Designing a nanobody against a Companilactobacillus NAD(P)-binding domain-containing protein

The target is an NAD(P)-binding domain-containing protein from Companilactobacillus: MENVLIIGATGSIGSIVRKNLLESSDSHLTLFVRDTSKIKDVNIERESVVSGDAAKISDINSAIEDQDIVFVSVTGNLPEIAQNIVTAMDDEAVQRIIFISSMGIYNEVNSDGDSNNISSALIPYRKAADVIEQSDLDSTIIRPSWFDDELDTNYQLTFKGETFVGRNVSRNSVADLATRIINEPTLYENESLGISRA

The starting nanobody, numbered sequentially rather than by an antibody scheme, is: QVQLQESGGGLVQSGGSLRLSCAASRNIDEFFSMGWYRQAPGNQRELVASINIFDFTDYVDSVKGRFTISRDIAENTVYLQMNSLNPEDTAVYYCKGTFYGAEDEPDYWGKGTQVTVSS

Structure prediction before any mutation:
């Protein structure tokens, strides 16, 4: 039985990962949320709810204790949040992290683009990915393309250093990939994966 | 904190053209997407065109081939070129800016500019 921490459990990706894990595993889920009123239908035999702020290191340390895997899909001050998570995971000796970043953080949409010349909107997502990738953690970075409202799970992957392929992806596809990795944690260790519709 | 100001609306005859501009009070490269919406009397506000940080564009079917969205980061402005206008295009046009992945982040809207197409 795996202990899975979901940081961003009420977000669009995190909520689907929660549902998928309840259906596909016997894992215990710790749901880290800012506002517990947004969590519905808690299964107390499978889930624990923890209120906290990912920008506050003491909240993160408490949530990470005794976890096997950390899944992160949040907004906010991403570089600070990523650093807090890395620090807390080192403190609690937890090694496996899956982090949702973004298409374009390496300027990889343009095949000849300078990886340091990215839009201001992407800078926090790049800095957070760099913090995690430069750590000693066993990390998988997921870089979704542009979300649409489709419900498919038909997707393709590109690796770091490859030109990003495709334009759109469903939230279900991103959550499906994350769920597969959580259920088989040796999959895609230390990879940065672009994901888009196949 | 963010202000979006539309301009370029007005009265035009059917078949004419207008160019709308949306000036932002902060760097438009900070938004994952920006777009134009319109609202005719008695209707809900609807998407017209959007453009993201990769210059990927999307259009409602009724304006494809007639309208072009673009942005100029140096001028900090988003444009909507509207050609072959018809009376059904009459509406208040709003500029919108959004942040990627921000479920609790507000969208930013301009105050709107009136476009009126006479027959």
């Amino acid at each position: 039985m795996e202990n899975v921490l979901i940081i961003g459990a009420t977000g669009s990706i995190g909520s689907i990962v929660r549902k998928n894990l309840l259906e596909s595993s016997d894992s215990h889920l710790t749901l880290f949320v800012r506002d517990t009123s947004k969590i519905k239908d808690v299964n107390i035999e499978r889930e624990s709810v923890v209120s906290g702020d990912a920008a506050k290191i003491s909240d993160i340390n408490s949530a990470i204790e005794d976890q096997d895997i950390v899944f992160v899909s949040v907004t906010g001050n991403l570089p600070e949040i990523a650093q807090n998570i890395v620090t807390a995971m080192d403190d609690e000796a937890v090694q496996r992290i899956i982090f949702i970043s973004s298409m374009g953080i390496y300027n990889e949409v343009n095949s000849d683009g300078d990886s340091n010349n990215i839009s201001s909107a992407l800078i926090p997502y790049r800095k957070a990915a760099d913090v995690i990738e430069q750590s000693d953690l066993d990390s998988t970075i997921i870089r979704p393309s542009w979300f649409d409202d489709e419900l498919d799970t038909n997707y393709q992957l590109t690796f770091k250093g490859e030109t990003f392929v495709g334009r759109n992806v469903s939230r279900n596809s991103v959550a499906d990939l994350a769920t597969r990795i959580i259920n088989e944690p040796t999959l895609y260790e230390n990879e940065s994966l672009g994901i888009s519709r196949a | 904190q963010v202000q979006l100001q539309e301009s370029g609306g007005g009265l035009v005859q059917s078949g004419g053209s207008l160019r709308l501009s949306c000036a932002a009070s902060r760097n438009i490269d900070e938004f994952f997407s920006m777009g134009w919406y319109r609202q005719a009397p008695g209707n809900q506000r609807e998407l017209v065109a959007s453009i993201n940080i990769f210059d990927f564009t999307d259009y409602v079917d009724s304006v494809k081939g007639r309208f072009t969205i673009s942005r100029d980061i140096a001028e900090n402005t988003v444009y909507l070129q509207m050609n072959s206008l018809n009376p059904e295009d009459t509406a208040v046009y709003y500029c919108k800016g959004t942040f990627y992945g921000a479920e609790d982040e507000p969208d930013y809207w301009g105050k709107g500019t009136q476009v009126t197409v006479s027959s």

Every structure here is predicted, and every verdict on binding is computed from those structures rather than measured.

True or false: D29Q+F32L+E103G strengthens binding. False; predicted binding is far weaker. The binder's Asp29 hydrogen-bonds to target Ser119, Ser120 and Ala121, which Gln29 only grazes. Leu32 loses Phe32's contact with target Tyr125, and Gly103 gives up Glu103's hydrogen bonds to target Ser12. The starting sequence remains the working design.

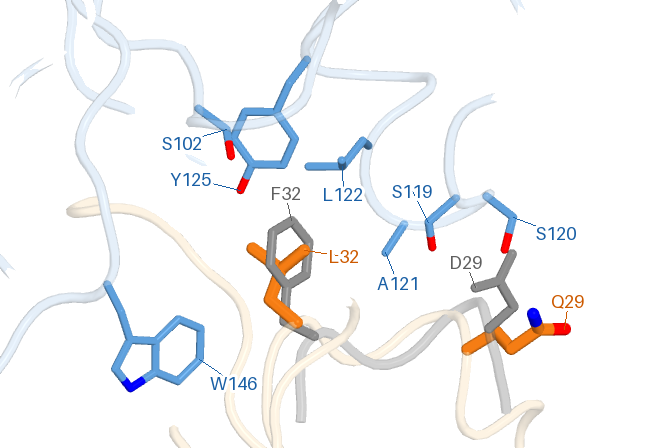
F32L and D29Q near target Ser119, Ala121 and Tyr125, with old side chains gray, new ones orange and target residues blue. These views use one predicted model apiece and draw its polar contacts as dashes; a bond that most other predictions lack is treated as absent in the text.

Give me a call on N27Y+I53L+F56L: keep, cut, or indifferent? Cut; modelled binding worsens sharply. In the working design, Asn27 brushes target Ser120, Ile53 rests against target Ser119 and Leu122, and Phe56 lies on target Arg167. The mutant cannot be placed reliably, so its contacts offer no explanation.

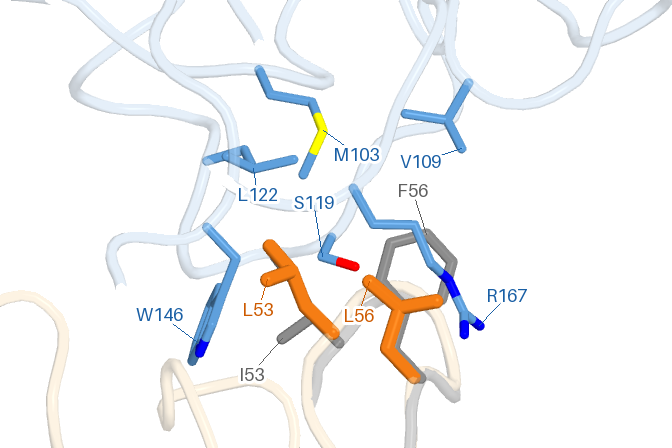
I53L and F56L, overlaid on the earlier pose, near target Ser119, Leu122 and Arg167.

Is binding preserved, improved, or reduced following D29M+F56I? Greatly reduced, by prediction, with no trustworthy pose. Methionine cannot reproduce Asp29's side-chain hydrogen bonds, and isoleucine lacks Phe56's flat face for target Arg167. Either loss could matter.

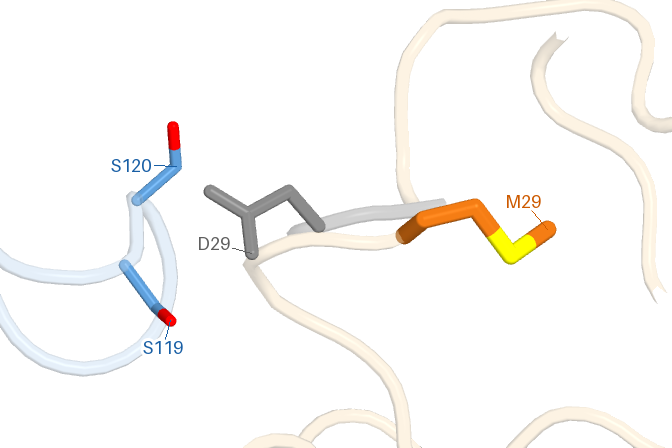
D29M, overlaid on the earlier pose, beside target Ser119 and Ser120.

True or false: D29L+F56Q tightens binding. False; computed binding falls steeply, and the pose is again uncertain. Position 56 is polar this time, so the shared loss of Asp29 beside the target's serines is a plausible cause, though both mutants also remove the Phe56 ring.

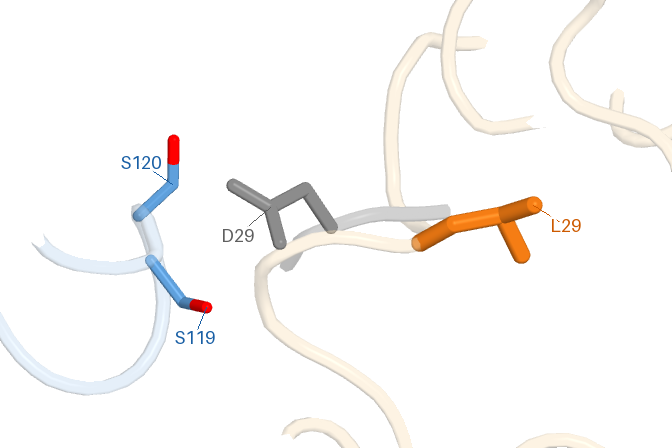
D29L, overlaid on the earlier pose, beside target Ser119 and Ser120.

Keep, cut, or indifferent on E30F+I53H? Cut; predicted binding is much worse, and no dependable pose emerges. The binder's Glu30 only skims target Ser120 and Ala121. A bulky ring may fit poorly there, or histidine may be too polar for Ile53's place against target Leu122.

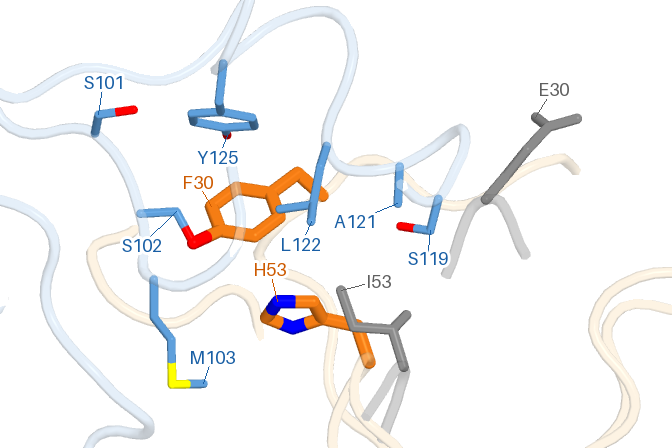
I53H and E30F near target Ser119, Ala121 and Leu122.

Does E30L+F54Q+E103L preserve, improve, or reduce binding? It reduces modelled binding severely, leaving the placement in doubt. Besides changing Glu30, it removes Phe54 from target Met103, Gly104, Val109 and Leu122, and Glu103 from target Ser12. A polar group on a greasy patch and a greasy group at a hydrogen-bonding site are both likely mismatches.

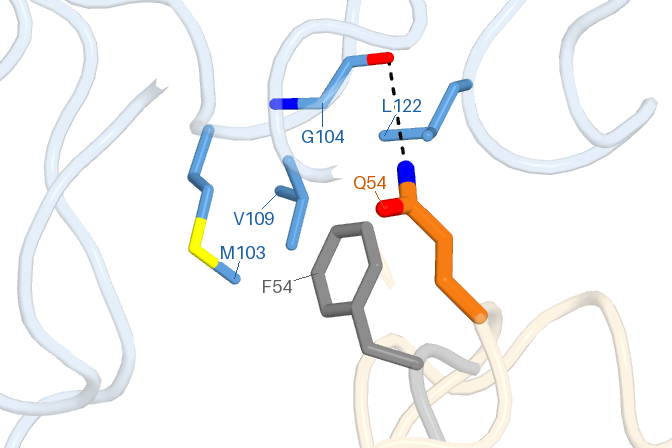
F54Q among target Met103, Gly104, Val109 and Leu122.

True or false: F32S+Y100S strengthens binding. False; predicted binding weakens. Ser32 still touches target Trp146 but loses Ala121, Leu122 and Tyr125, while Ser100 abandons Tyr100's contacts with target Tyr125 and Phe147. Serine is probably too small to cover this aromatic surface.

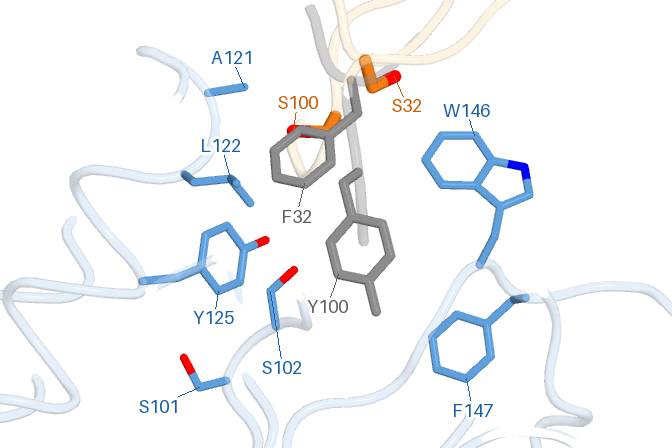
F32S and Y100S near target Tyr125, Trp146 and Phe147.

What is the call on E30D+F56W: keep, cut, or indifferent? Keep; computed binding improves, making this the working design. The shorter Asp30 hydrogen-bonds to target Ser120, which Glu30 merely brushed. Trp56 retains target Arg167 and extends its larger ring over Met103, Val109 and Trp146. The pose shifts, and either substitution could account for the gain.

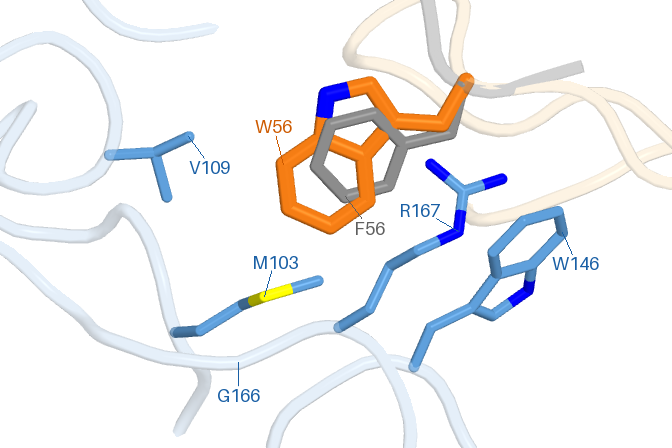
F56W with target Met103, Val109, Trp146 and Arg167.

Is binding preserved, improved, or reduced after D30N+N52K+D58W? Strongly reduced in the prediction. Asn30 keeps the hydrogen bond to target Ser120, and Lys52 still meets target Trp146. Trp58, however, loses Asp58's contact with Trp146 and its salt bridge to target Arg167, and the pose moves. Removing an acid and adding a base near that arginine may be unfavorable.

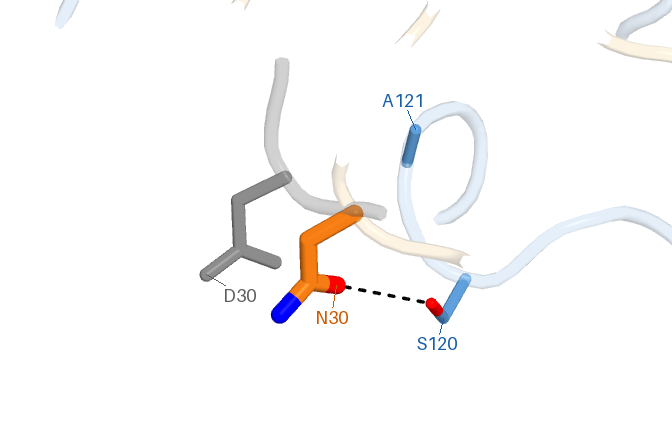
D30N beside target Ser120 and Ala121.

True or false: D29Y+S50P+D104Y improves binding. False; modelled binding gets weaker. Tyr29 retains only a backbone hydrogen bond to target Ser119 in place of Asp29's network, while Pro50 still touches target Trp146. Tyr104 trades Asp104's hydrogen bond to target Thr10 and salt bridge to Lys38 for contact with Val74 and Thr75. The new packing apparently does not repay the polar losses.

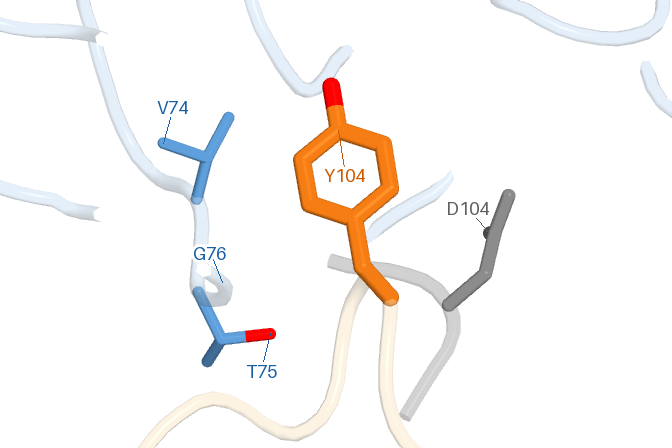
D104Y near target Val74 and Thr75, with the old binder overlaid on the new pose.

Keep, cut, or indifferent on D29I+D104Q? Cut; predicted binding worsens. The pose shifts, and neither new residue holds a lasting contact. Isoleucine cannot replace Asp29's side-chain bonds to the target's serines, and neutral glutamine cannot form a salt bridge with target Lys38.

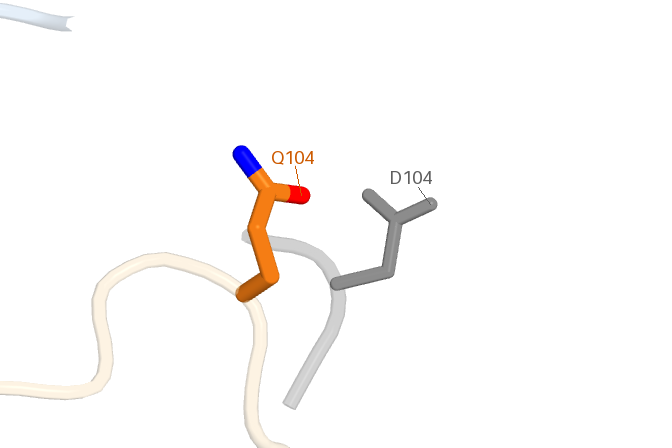
D104Q, with the old binder overlaid on the new pose and no target residue close enough to draw.

Does D29L+A102V leave binding preserved, improved, or reduced? Computed binding is heavily reduced. Val102 settles against target Thr75, which Ala102 hardly reached, but the pose shifts and Leu29 loses the hold on target Ser119, Ser120 and Ala121. The missing aspartate is again the likelier cause.

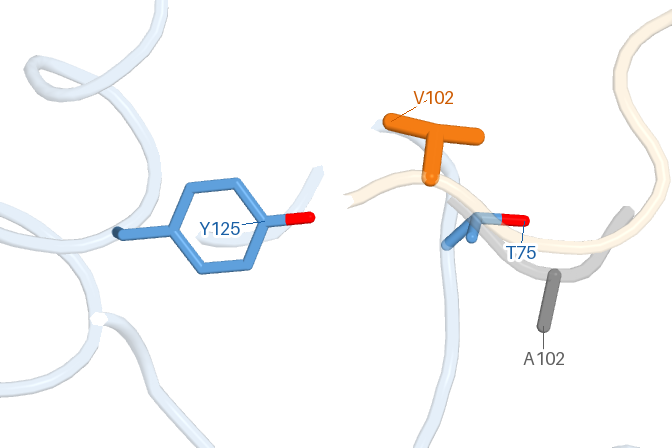
A102V near target Thr75 and Tyr125, with the old binder overlaid on the new pose.

True or false: N52T+G101S+A102P strengthens binding. False; predicted binding is essentially unchanged, so the working design stays. Thr52 meets target Trp146 as Asn52 did, and binder Ser101, like the glycine, makes only glancing contact. Pro102 adds a backbone hydrogen bond to target Ser12 and leans on Ile100. Losses elsewhere may offset this, as binder Ser50 and Trp56 leave Trp146.

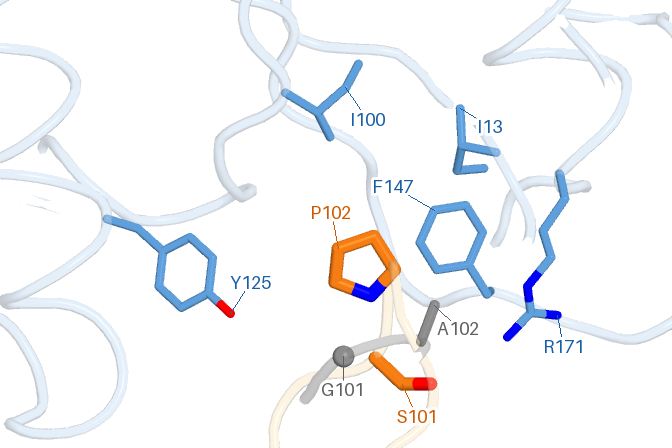
A102P and G101S near target Ile100 and Phe147, with the old binder overlaid on the new pose.

Give me a call on S33V+D55R: keep, cut, or indifferent? Keep; modelled binding improves, and both substitutions are carried forward. Their own contacts do not explain it: Val33 touches target Trp146 less than Ser33 did, and neither Asp55 nor Arg55 engages the target steadily. The pose shifts, bringing binder Phe32 back against target Ala121 and Tyr125, which may help.

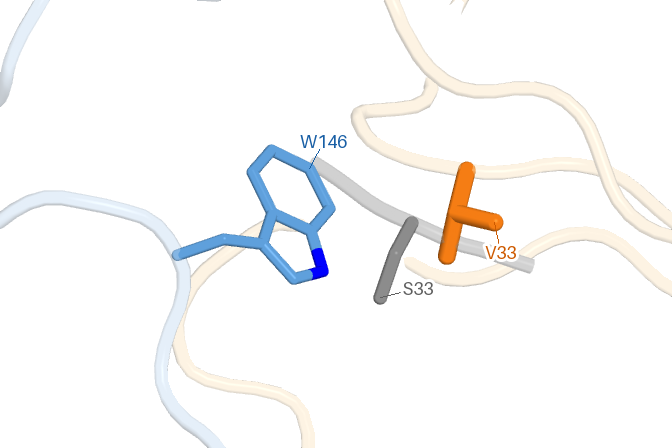
S33V beside target Trp146.

Is binding preserved, improved, or reduced following F32Y+V33I? Reduced, by prediction. Ile33 sits more firmly on target Trp146, but Tyr32 exchanges Phe32's contacts with target Ala121, Leu122 and Tyr125 for Met103. The extra bulk may displace neighbors, since binder Asn52 and Phe54 both lose Trp146.

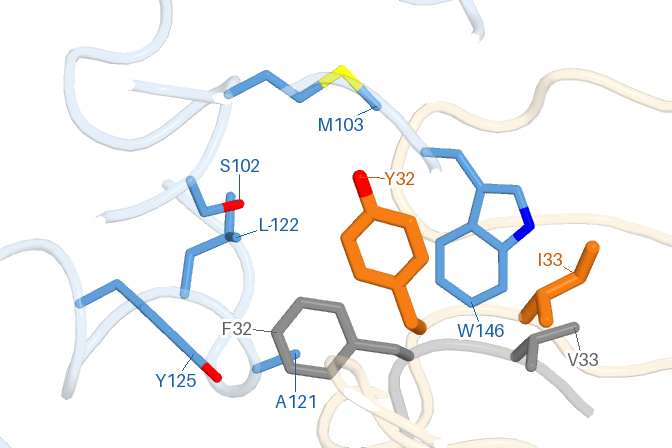
F32Y and V33I near target Met103, Leu122 and Trp146.

True or false: G101S+A102P+D107S strengthens binding. True; predicted binding improves, and this becomes the working design. Where Ala102 had no stable contact, Pro102 nestles against target Ile100, Tyr125 and Phe147, with backbone hydrogen bonds to Ser12, Ile13 and Ser73. Its rigid ring may help set the loop's shape. Binder position 101 still only grazes the target, and 107 remains clear of it. G101S+A102P brought no gain alongside N52T, so the difference may lie in retaining Asn52, adding D107S, or building on S33V+D55R.

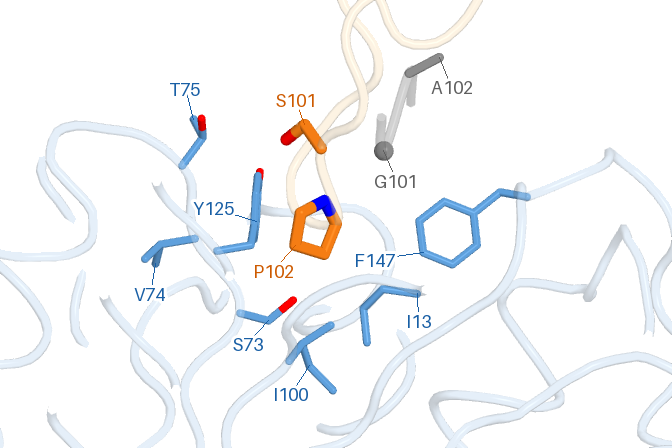
A102P and G101S near target Ile13, Ile100, Tyr125 and Phe147, with the old binder overlaid on the new pose.

Which design is best overall? It is E30D+S33V+D55R+F56W+G101S+A102P+D107S, which has a confidently modelled interface and is predicted to bind far better than the start: QVQLQESGGGLVQSGGSLRLSCAASRNIDDFFVMGWYRQAPGNQRELVASINIFRWTDYVDSVKGRFTISRDIAENTVYLQMNSLNPEDTAVYYCKGTFYSPEDEPSYWGKGTQVTVSS

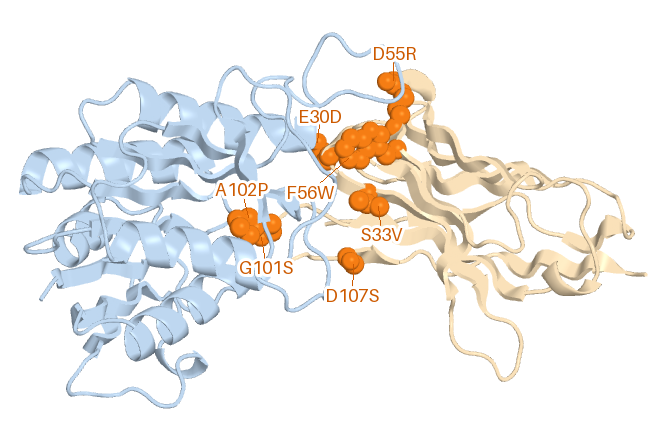
The whole final complex, with the target pale blue, the binder pale orange and side chains that differ from the start as orange spheres.

What does this target want from a binder? Substitutions always came in groups, so single-position preferences are inferences. In CDR1, the predictions favor short acids at 29 and 30 to hydrogen-bond with target Ser119 and Ser120, and Phe32 against target Trp146. In CDR2, they favor hydrophobic Ile53, Phe54 and Trp56, which together cover target Met103, Val109, Leu122 and Arg167. In CDR3, they favor aromatic Tyr100 and, in the final context, compact Pro102 against target Tyr125 and Phe147. Glu103 lies by target Gly11 and Ser12, and Glu105, never varied, forms a salt bridge with target Arg171.

The predictions most consistently disfavor replacing the binder's Asp29: every mutant with glutamine, methionine, leucine, isoleucine or tyrosine there fares worse. They also argue against shrinking the rings at 32 and 100, enlarging 32 and 33 together, putting polar groups at 53 or 54, and removing the acids at 58, 103 or 104.